The target is a Knr4/Smi1-like domain-containing protein from Paracoccus.

Target sequence: MDWSAELRSALPPPAHVAAAPSAADWAAAEAALGVTLPADYKQFLSEWGPAQVGAFFYTLSPGHPNRVVELVEKARYVTHALGTLKAHHPRTYTAPVFPDEGGFLAWGLTDNGDFLGWMVTGGDPAAWPAAVWGEEEGTPEVFEGTGFGALMAGIVTGTIRPAAFPADVWDEMPLAMEPLASE

Starting minibinder: YREERFRRAREVLRAAVEIEPGEGLDENTAVFFLKTDDGRYYVLFLLIADGEVLDPRLVEVEPQ

A model of the two together, with the target as the first chain:
Amino acid sequence: MDWSAELRSALPPPAHVAAAPSAADWAAAEAALGVTLPADYKQFLSEWGPAQVGAFFYTLSPGHPNRVVELVEKARYVTHALGTLKAHHPRTYTAPVFPDEGGFLAWGLTDNGDFLGWMVTGGDPAAWPAAVWGEEEGTPEVFEGTGFGALMAGIVTGTIRPAAFPADVWDEMPLAMEPLASE
Amino acid sequence: YREERFRRAREVLRAAVEIEPGEGLDENTAVFFLKTDDGRYYVLFLLIADGEVLDPRLVEVEPQ
């Protein structure tokens, strides 16, 4: 079953999608980051929209009016934070951070301060594995062969449970979704 | 979850005996290197807008 069919079965898309990125928002984000972003990520944001999931984690999206969940602004913040930690603690923080080759690029965050992202492994965004970087961890948990959509569907259905996520996230299943409209 | 991160950041700041500013990304970011009275070390990252902390991130680290 593809990720979108699996996700729709557990969590139907809303009738109205607020704050979905415009074509201009996508173009600006891709220009600012210097990459083409994955098609499954674009599909999710167009069909479900920017979202809080399971009352625990949040998507980032291009052009969102809330700076905390805007993709490019948060990518700059994450790169700066992890880069600071790598510079000062290079034996602990050994994984690459975007825009370094193969580096972590965030697309989500948790209420515990973890990041969800991709390892940007090359020019084909469809091949980027999803990853979860726990707040106190020097390296992310990489989900090889699993993209944004598959990780989202897996988390929502409880079939993928990132190590950084507390078990009580899944106390009520399937996970609910709240739109991240304007703030 | 989120309230605990804010509480933890405030607690560590209150216990700090050494506070050294780090280099922020811009006017809306701040970095602090902290040593608390129990001898532990932290890096605190803040995202700030309109005078409010939006997203504290506190990471315990080893001494340099």
């Amino acid at each position: 079953m593809d990720w979108s069919a699996e996700l729709r079965s557990a969590l139907p898309p809303p009738a109205h999608v607020a704050a979905a990125p415009s074509a201009a928002d996508w173009a600006a984000a891709e220009a600012a980051l210097g990459v083409t972003l994955p098609a499954d990520y674009k599909q999710f944001l167009s069909e479900w929209g920017p979202a809080q999931v399971g009352a625990f984690f949040y998507t980032l999206s291009p052009g969102h009016p809330n700076r905390v969940v805007e993709l490019v602004e948060k990518a700059r913040y994450v790169t700066h934070a992890l880069g600071t930690l790598k510079a000062h603690h290079p034996r602990t923080y050994t994984a690459p951070v975007f825009p370094d080759e193969g580096g972590f690029l965030a697309w989500g965050l948790t209420d515990n301060g973890d990041f969800l992202g991709w390892m940007v492994t090359g020019g084909d965004p469809a091949a980027w594995p999803a990853a979860v970087w726990g707040e106190e961890e020097g390296t992310p948990e990489v989900f090889e062969g699993t993209g944004f959509g598959a990780l989202m569907a897996g988390i929502v259905t409880g079939t993928i449970r990132p190590a950084a996520f507390p078990a009580d996230v899944w106390d009520e299943m399937p996970l609910a979704m709240e739109p991240l409209a304007s703030e | 979850y989120r309230e605990e991160r804010f509480r933890r950041a405030r607690e560590v700041l209150r216990a700090a005996v050494e506070i050294e500013p780090g280099e922020g990304l811009d006017e809306n970011t701040a970095v602090f290197f902290l040593k608390t009275d129990d001898g532990r070390y932290y890096v605190l990252f803040l995202l700030i807008a309109d005078g409010e902390v939006l997203d504290p991130r506190l990471v315990e680290v080893e001494p340099q």

Every structure and binding outcome here is a computed prediction, and none is measured.

## Round 1: L25 and L58

Q: Binder L25 rests against target R76 and H80, while binder L58 grazes target E135 and E136. What does L to H at both positions do?

A: It is predicted to impair binding, so the starting design remains the parent sequence. H25 keeps the same neighbors and H58 still grazes E135, but hydrogen bonds to target D168 and E136 disappear elsewhere. Either mutation could be responsible.

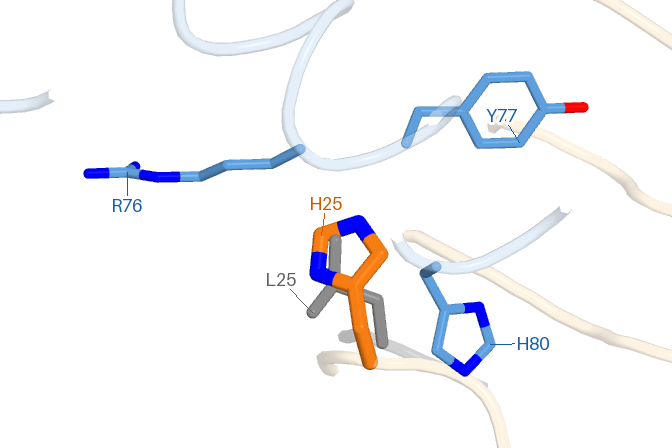
L to H at position 25, with the old side chain gray, the new one orange, and target R76, Y77 and H80 blue. Throughout, dashed lines are the polar contacts of just the one model drawn; some don't hold up in repeat predictions, and the text doesn't count them.

## Round 2: F33 and E60

Q: Binder F33 lies against target H88, and the backbone of binder E60 hydrogen-bonds to target E136. What about F to D at position 33 with E to D at position 60?

A: The pair gives a large predicted loss and is discarded. No reliable bound arrangement emerges. Aspartate may be a poor substitute for the aromatic surface facing H88.

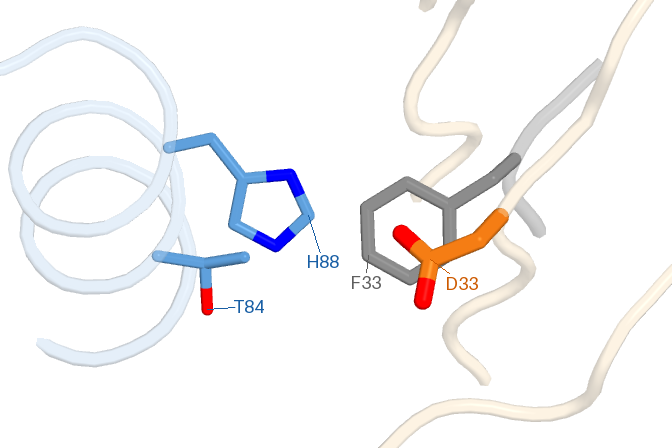
F to D at position 33, with target T84 and H88.

## Round 3: E23 and D55

Q: Binder E23 hydrogen-bonds through its backbone to target H80, and binder D55 forms a salt bridge with target K74. How do E to Y at position 23 and D to M at position 55 fare?

A: This is a poorer predicted binder, and the parent sequence stays. Y23 preserves the backbone bond, but M55 only brushes target V68. Losing the charge pair may contribute.

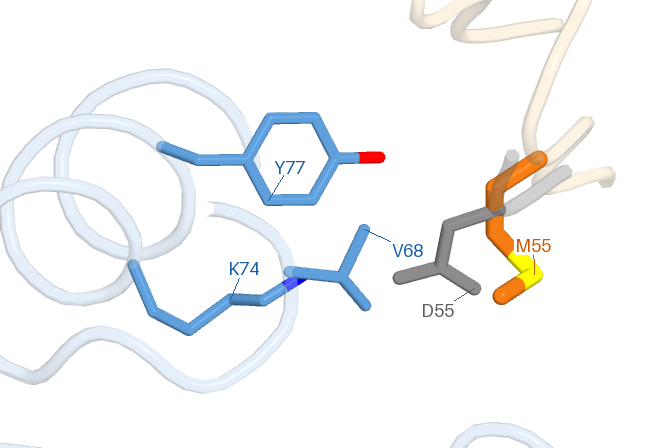
D to M at position 55, with target V68, K74 and Y77.

## Round 4: D26 and L46

Q: Binder D26 makes a salt bridge with target R76, and binder L46 skims target Y77. What follows D to T at position 26 and L to Q at position 46?

A: Predicted binding is about level, and neither is kept. T26 loses the bridge, while Q46's backbone hydrogen-bonds to Y77. The bridge may be dispensable, or the effects may cancel.

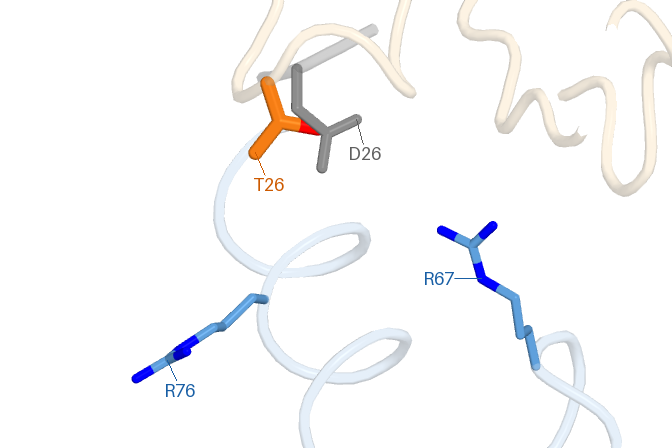
D to T at position 26, with target R67 and R76.

## Round 5: R5 and E60

Q: Binder R5 lies along target D111, N112 and G113, hydrogen-bonding to the D111 backbone. Binder E60 bonds to target E136. What about R to P at position 5 with E to P at position 60?

A: The prediction hardly moves, and the parent sequence stands. P5 scarcely reaches D111, and binder Y1 loses contacts too. P60 settles against E136, which may compensate.

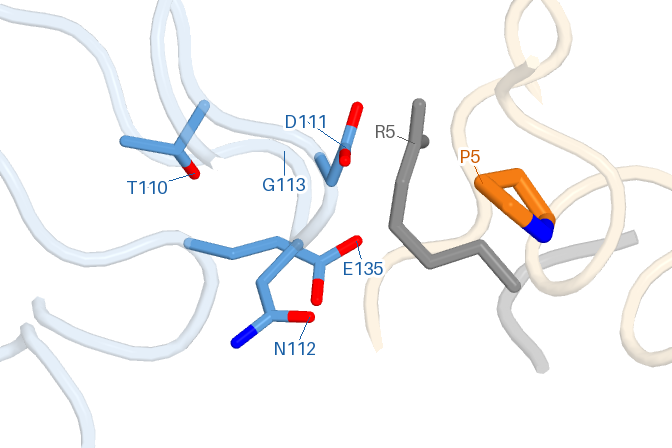
R to P at position 5, with target D111, N112 and G113.

## Round 6: Y1

Q: At the binder's N-terminus, Y1 touches target F56, D111 and P166 and hydrogen-bonds to target D168. What does Y to R at position 1 bring?

A: It brings a predicted gain and enters the parent sequence. R1 still touches F56 and D111 and now forms a salt bridge with D168. A long, positive side chain probably suits this acidic patch.

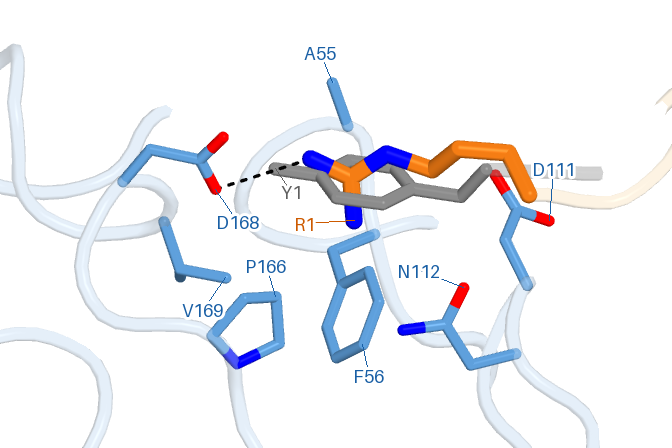
Y to R at position 1, with target F56, D111, P166 and D168.

## Round 7: L54

Q: Binder L54, in the fourth strand, sits against target V68. Does L to M at position 54 matter?

A: Predicted binding is essentially unchanged, so leucine stays. M54 meets V68 only lightly, suggesting that a snug fit here is not critical.

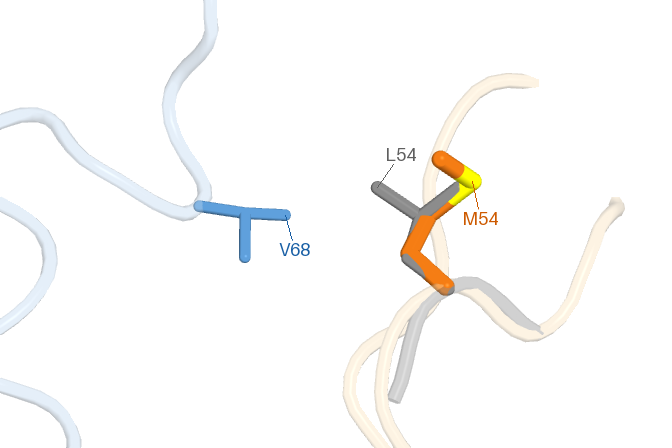
L to M at position 54, with target V68.

## Round 8: G24 and F33

Q: Binder G24 grazes target H80, and binder F33 leans on target H88. What comes of G to S at position 24 and F to L at position 33?

A: The result is a much poorer predicted binder and is dropped. S24 still grazes H80, but L33 nearly loses H88. As in round 2, the aromatic ring seems important, though replacing glycine could also strain the loop.

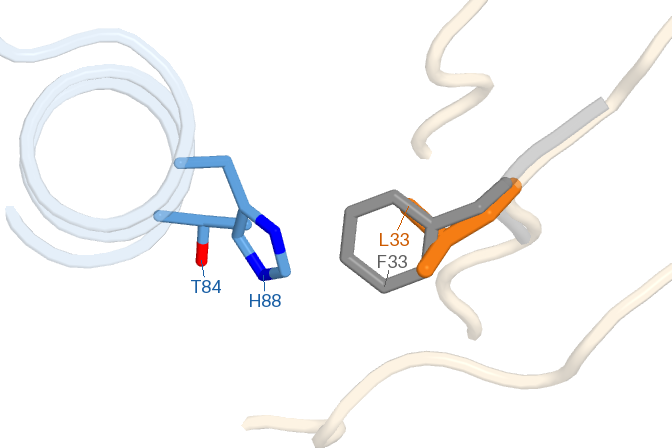
F to L at position 33, with target T84 and H88.

## Round 9: R1 and V59

Q: Binder R1 pairs with target D168, and binder V59 touches target L85. How about R to N at position 1 with V to L at position 59?

A: A predicted loss leaves the parent sequence in place. L59 retains L85 and adds target E135, but N1 gives up target F56 and D168. The short, neutral asparagine is the likelier cause.

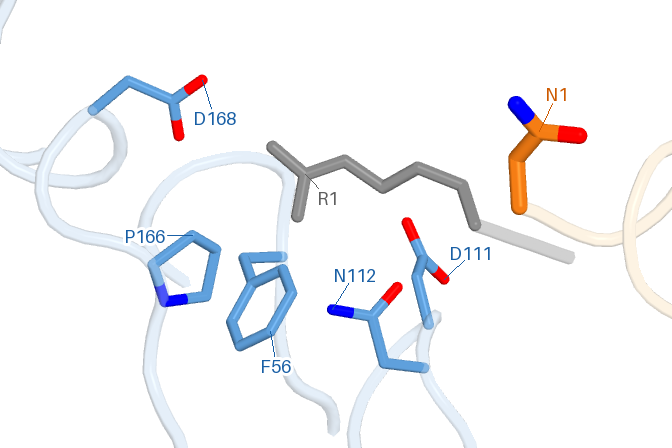
R to N at position 1, with target F56, D111 and D168.

## Round 10: R57

Q: Binder R57, in the fourth strand, contacts target F115 and hydrogen-bonds to the backbones of target G113 and E135. What does R to A at position 57 do?

A: The mutation is predicted to impair binding and is not kept. A57 just brushes target Y77. Its methyl group is probably too small to fill this site.

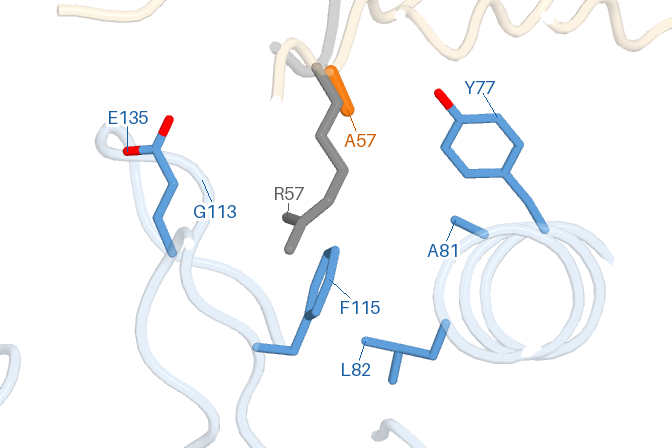
R to A at position 57, with target Y77, G113, F115 and E135.

## Round 11: L25 and T29

Q: Binder L25 contacts target R76 and H80, while binder T29 skims target Y77. What follows L to N at position 25 and T to F at position 29?

A: The predicted loss is large, and both are dropped. The binder cannot be placed reliably, so contacts offer no explanation. Lost hydrophobic surface or crowding by the new ring could be at work.

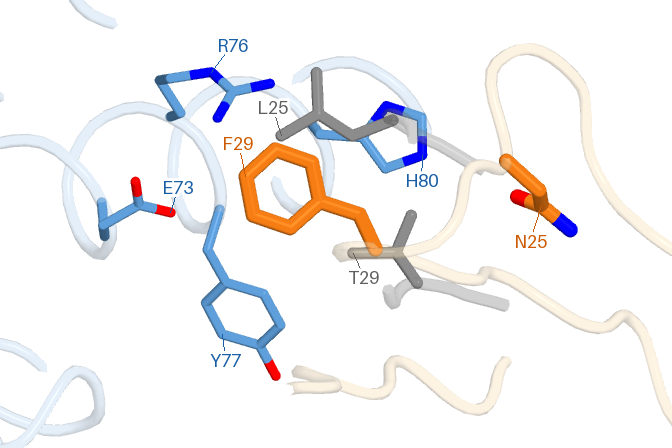
T to F at position 29 and L to N at position 25, with target E73, R76, Y77 and H80.

## Round 12: I48 and A49

Q: Binder I48 and A49, in the third strand, have no lasting target contact. What about I to L at position 48 and A to E at position 49?

A: Together they are predicted to improve binding, and both join the parent sequence. Each lightly touches target R67, while binder D55 loses its bridge to target K74. Glutamate may benefit from R67's positive charge, but such faint contacts leave the cause uncertain.

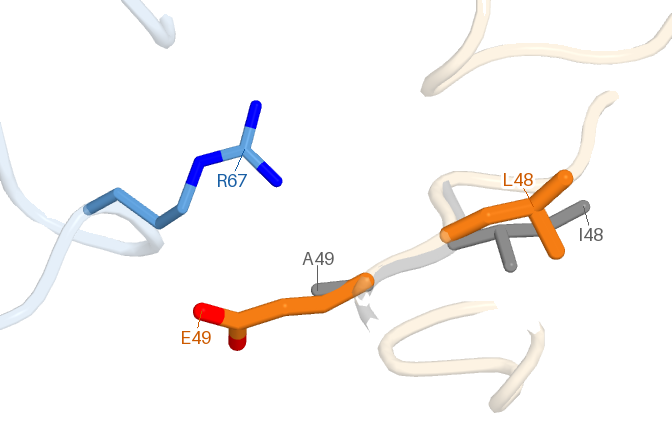
I to L at position 48 and A to E at position 49, with target R67.

## Round 13: R5

Q: From the binder's helix, R5 bonds to the backbone of target D111 and touches target N112 and G113. How does R to V at position 5 fare?

A: It makes a poorer predicted binder, so arginine stays. V5 only grazes D111. Reaching this loop probably helps, although proline was tolerated in round 5, in another background and with a second mutation.

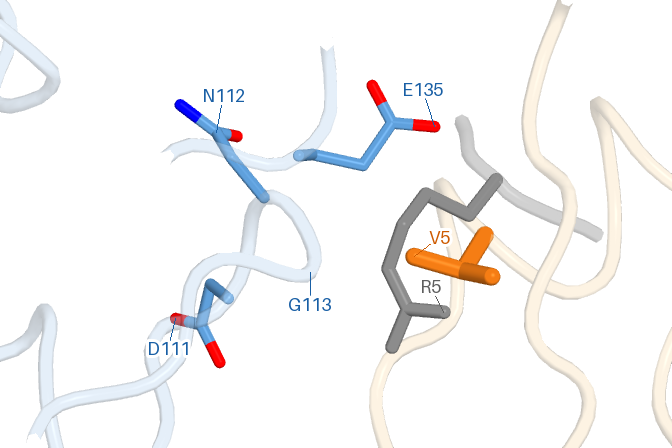
R to V at position 5, with target D111, N112 and G113.

## Round 14: L25 and P56

Q: Binder L25 touches target R76 and H80, with a backbone hydrogen bond to the latter. Binder P56 has no stable partner. What do L to P at position 25 and P to F at position 56 do?

A: They are predicted to impair binding severely and are discarded. P25 still touches H80 but loses the bond and R76, while F56 brushes target Y77. Proline, rigid and lacking an amide hydrogen, may disrupt the loop.

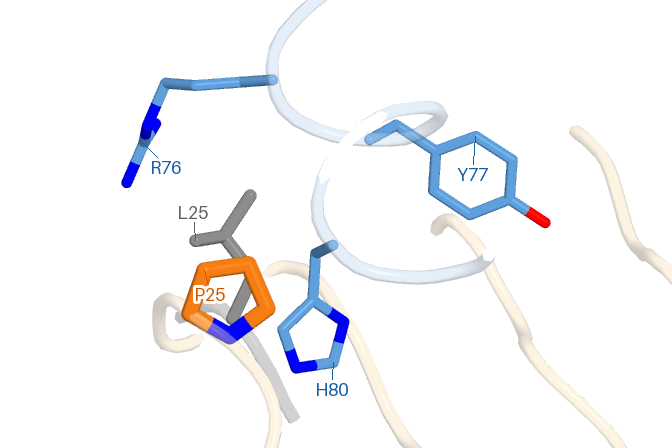
L to P at position 25, with target R76, Y77 and H80.

## Round 15: D55

Q: Binder D55 now only skims target Y77. What happens with D to S at position 55?

A: This is a predicted loss, and aspartate remains. S55 holds no lasting contact, and binder R5 loosens from target D111 and G113. Local contacts explain little, though negative charge near target K74 may help, consistent with round 3.

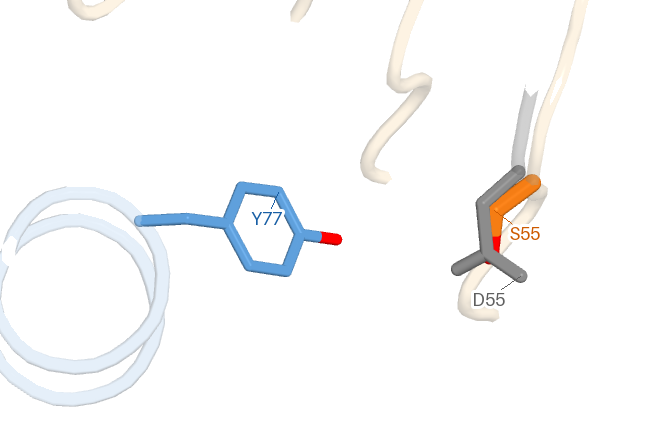
D to S at position 55, with target Y77.

## Round 16: L47 and R57

Q: Binder L47 touches target Y77. Binder R57 contacts target F115, hydrogen-bonds to target G113 and pairs with target E135. What about L to F at position 47 with R to I at position 57?

A: This is a far better predicted binder and becomes the parent sequence. F47 nestles among target R67, E73, K74 and Y77, its backbone bonding to Y77. I57 fits against Y77 and F115, and binder E49 gains a salt bridge with R67. Fuller hydrophobic packing around Y77 probably outweighs the lost polar contacts, though neither mutation is tested alone.

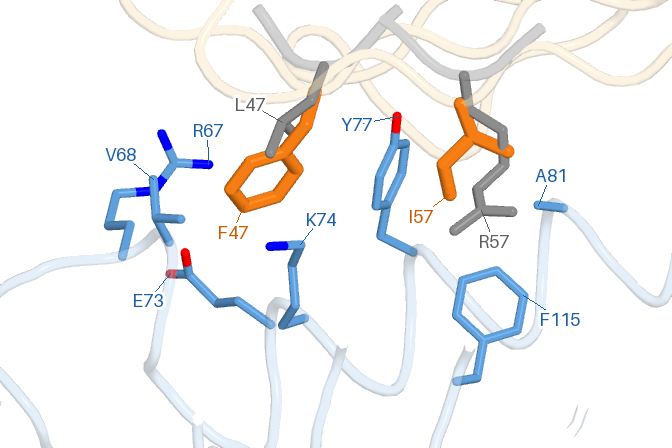
L to F at position 47 and R to I at position 57, with target R67, E73, K74, Y77 and F115.

## Round 17: V53 and L58

Q: Binder V53 makes no persistent contact, and binder L58 grazes target E135 and E136. What comes of V to A at position 53 and L to N at position 58?

A: The pair brings a predicted loss and is set aside. A53 stays clear of the target and N58 still grazes E135, which explains little. Both replacements may destabilize the binder's fourth strand.

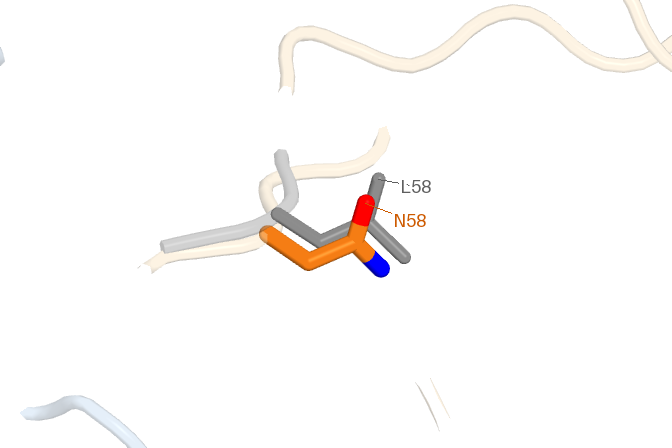
L to N at position 58, with no target residue close enough to draw.

## What the predictions favor

The best design comes from round 16 and is a far better predicted binder than the start. It carries R1, F47, L48, E49 and I57.

Final sequence: RREERFRRAREVLRAAVEIEPGEGLDENTAVFFLKTDDGRYYVLFLFLEDGEVLDPILVEVEPQ

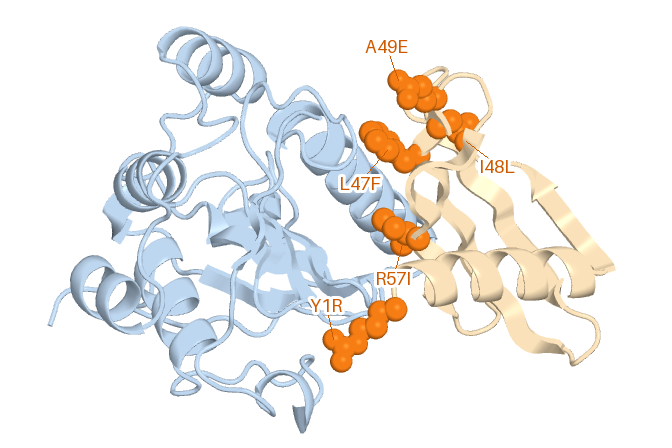
The final complex, with the target pale blue, the binder pale orange and the mutated side chains as orange spheres.

The predictions favor a hydrophobic strand face against the target's helical surface. Binder F45, F47 and I57 surround target Y77, binder V43 and V59 meet target L85, and an aromatic binder F33 covers target T84 and H88. In the binder's loop, leucine at 25 suits target R76 and H80.

Around that center, they favor complementary charges: binder R1 with target D168, binder E49 with target R67, and binder D55 with target K74. A long arginine at binder position 5 reaches the target's D111 loop.

They disfavor asparagine at binder position 1, valine at 5, alanine at 57 and neutral residues at 55. Replacing binder L25, F33 or L58 also accompanies predicted losses, although these changes, like the asparagine at 1, are only tried alongside another mutation.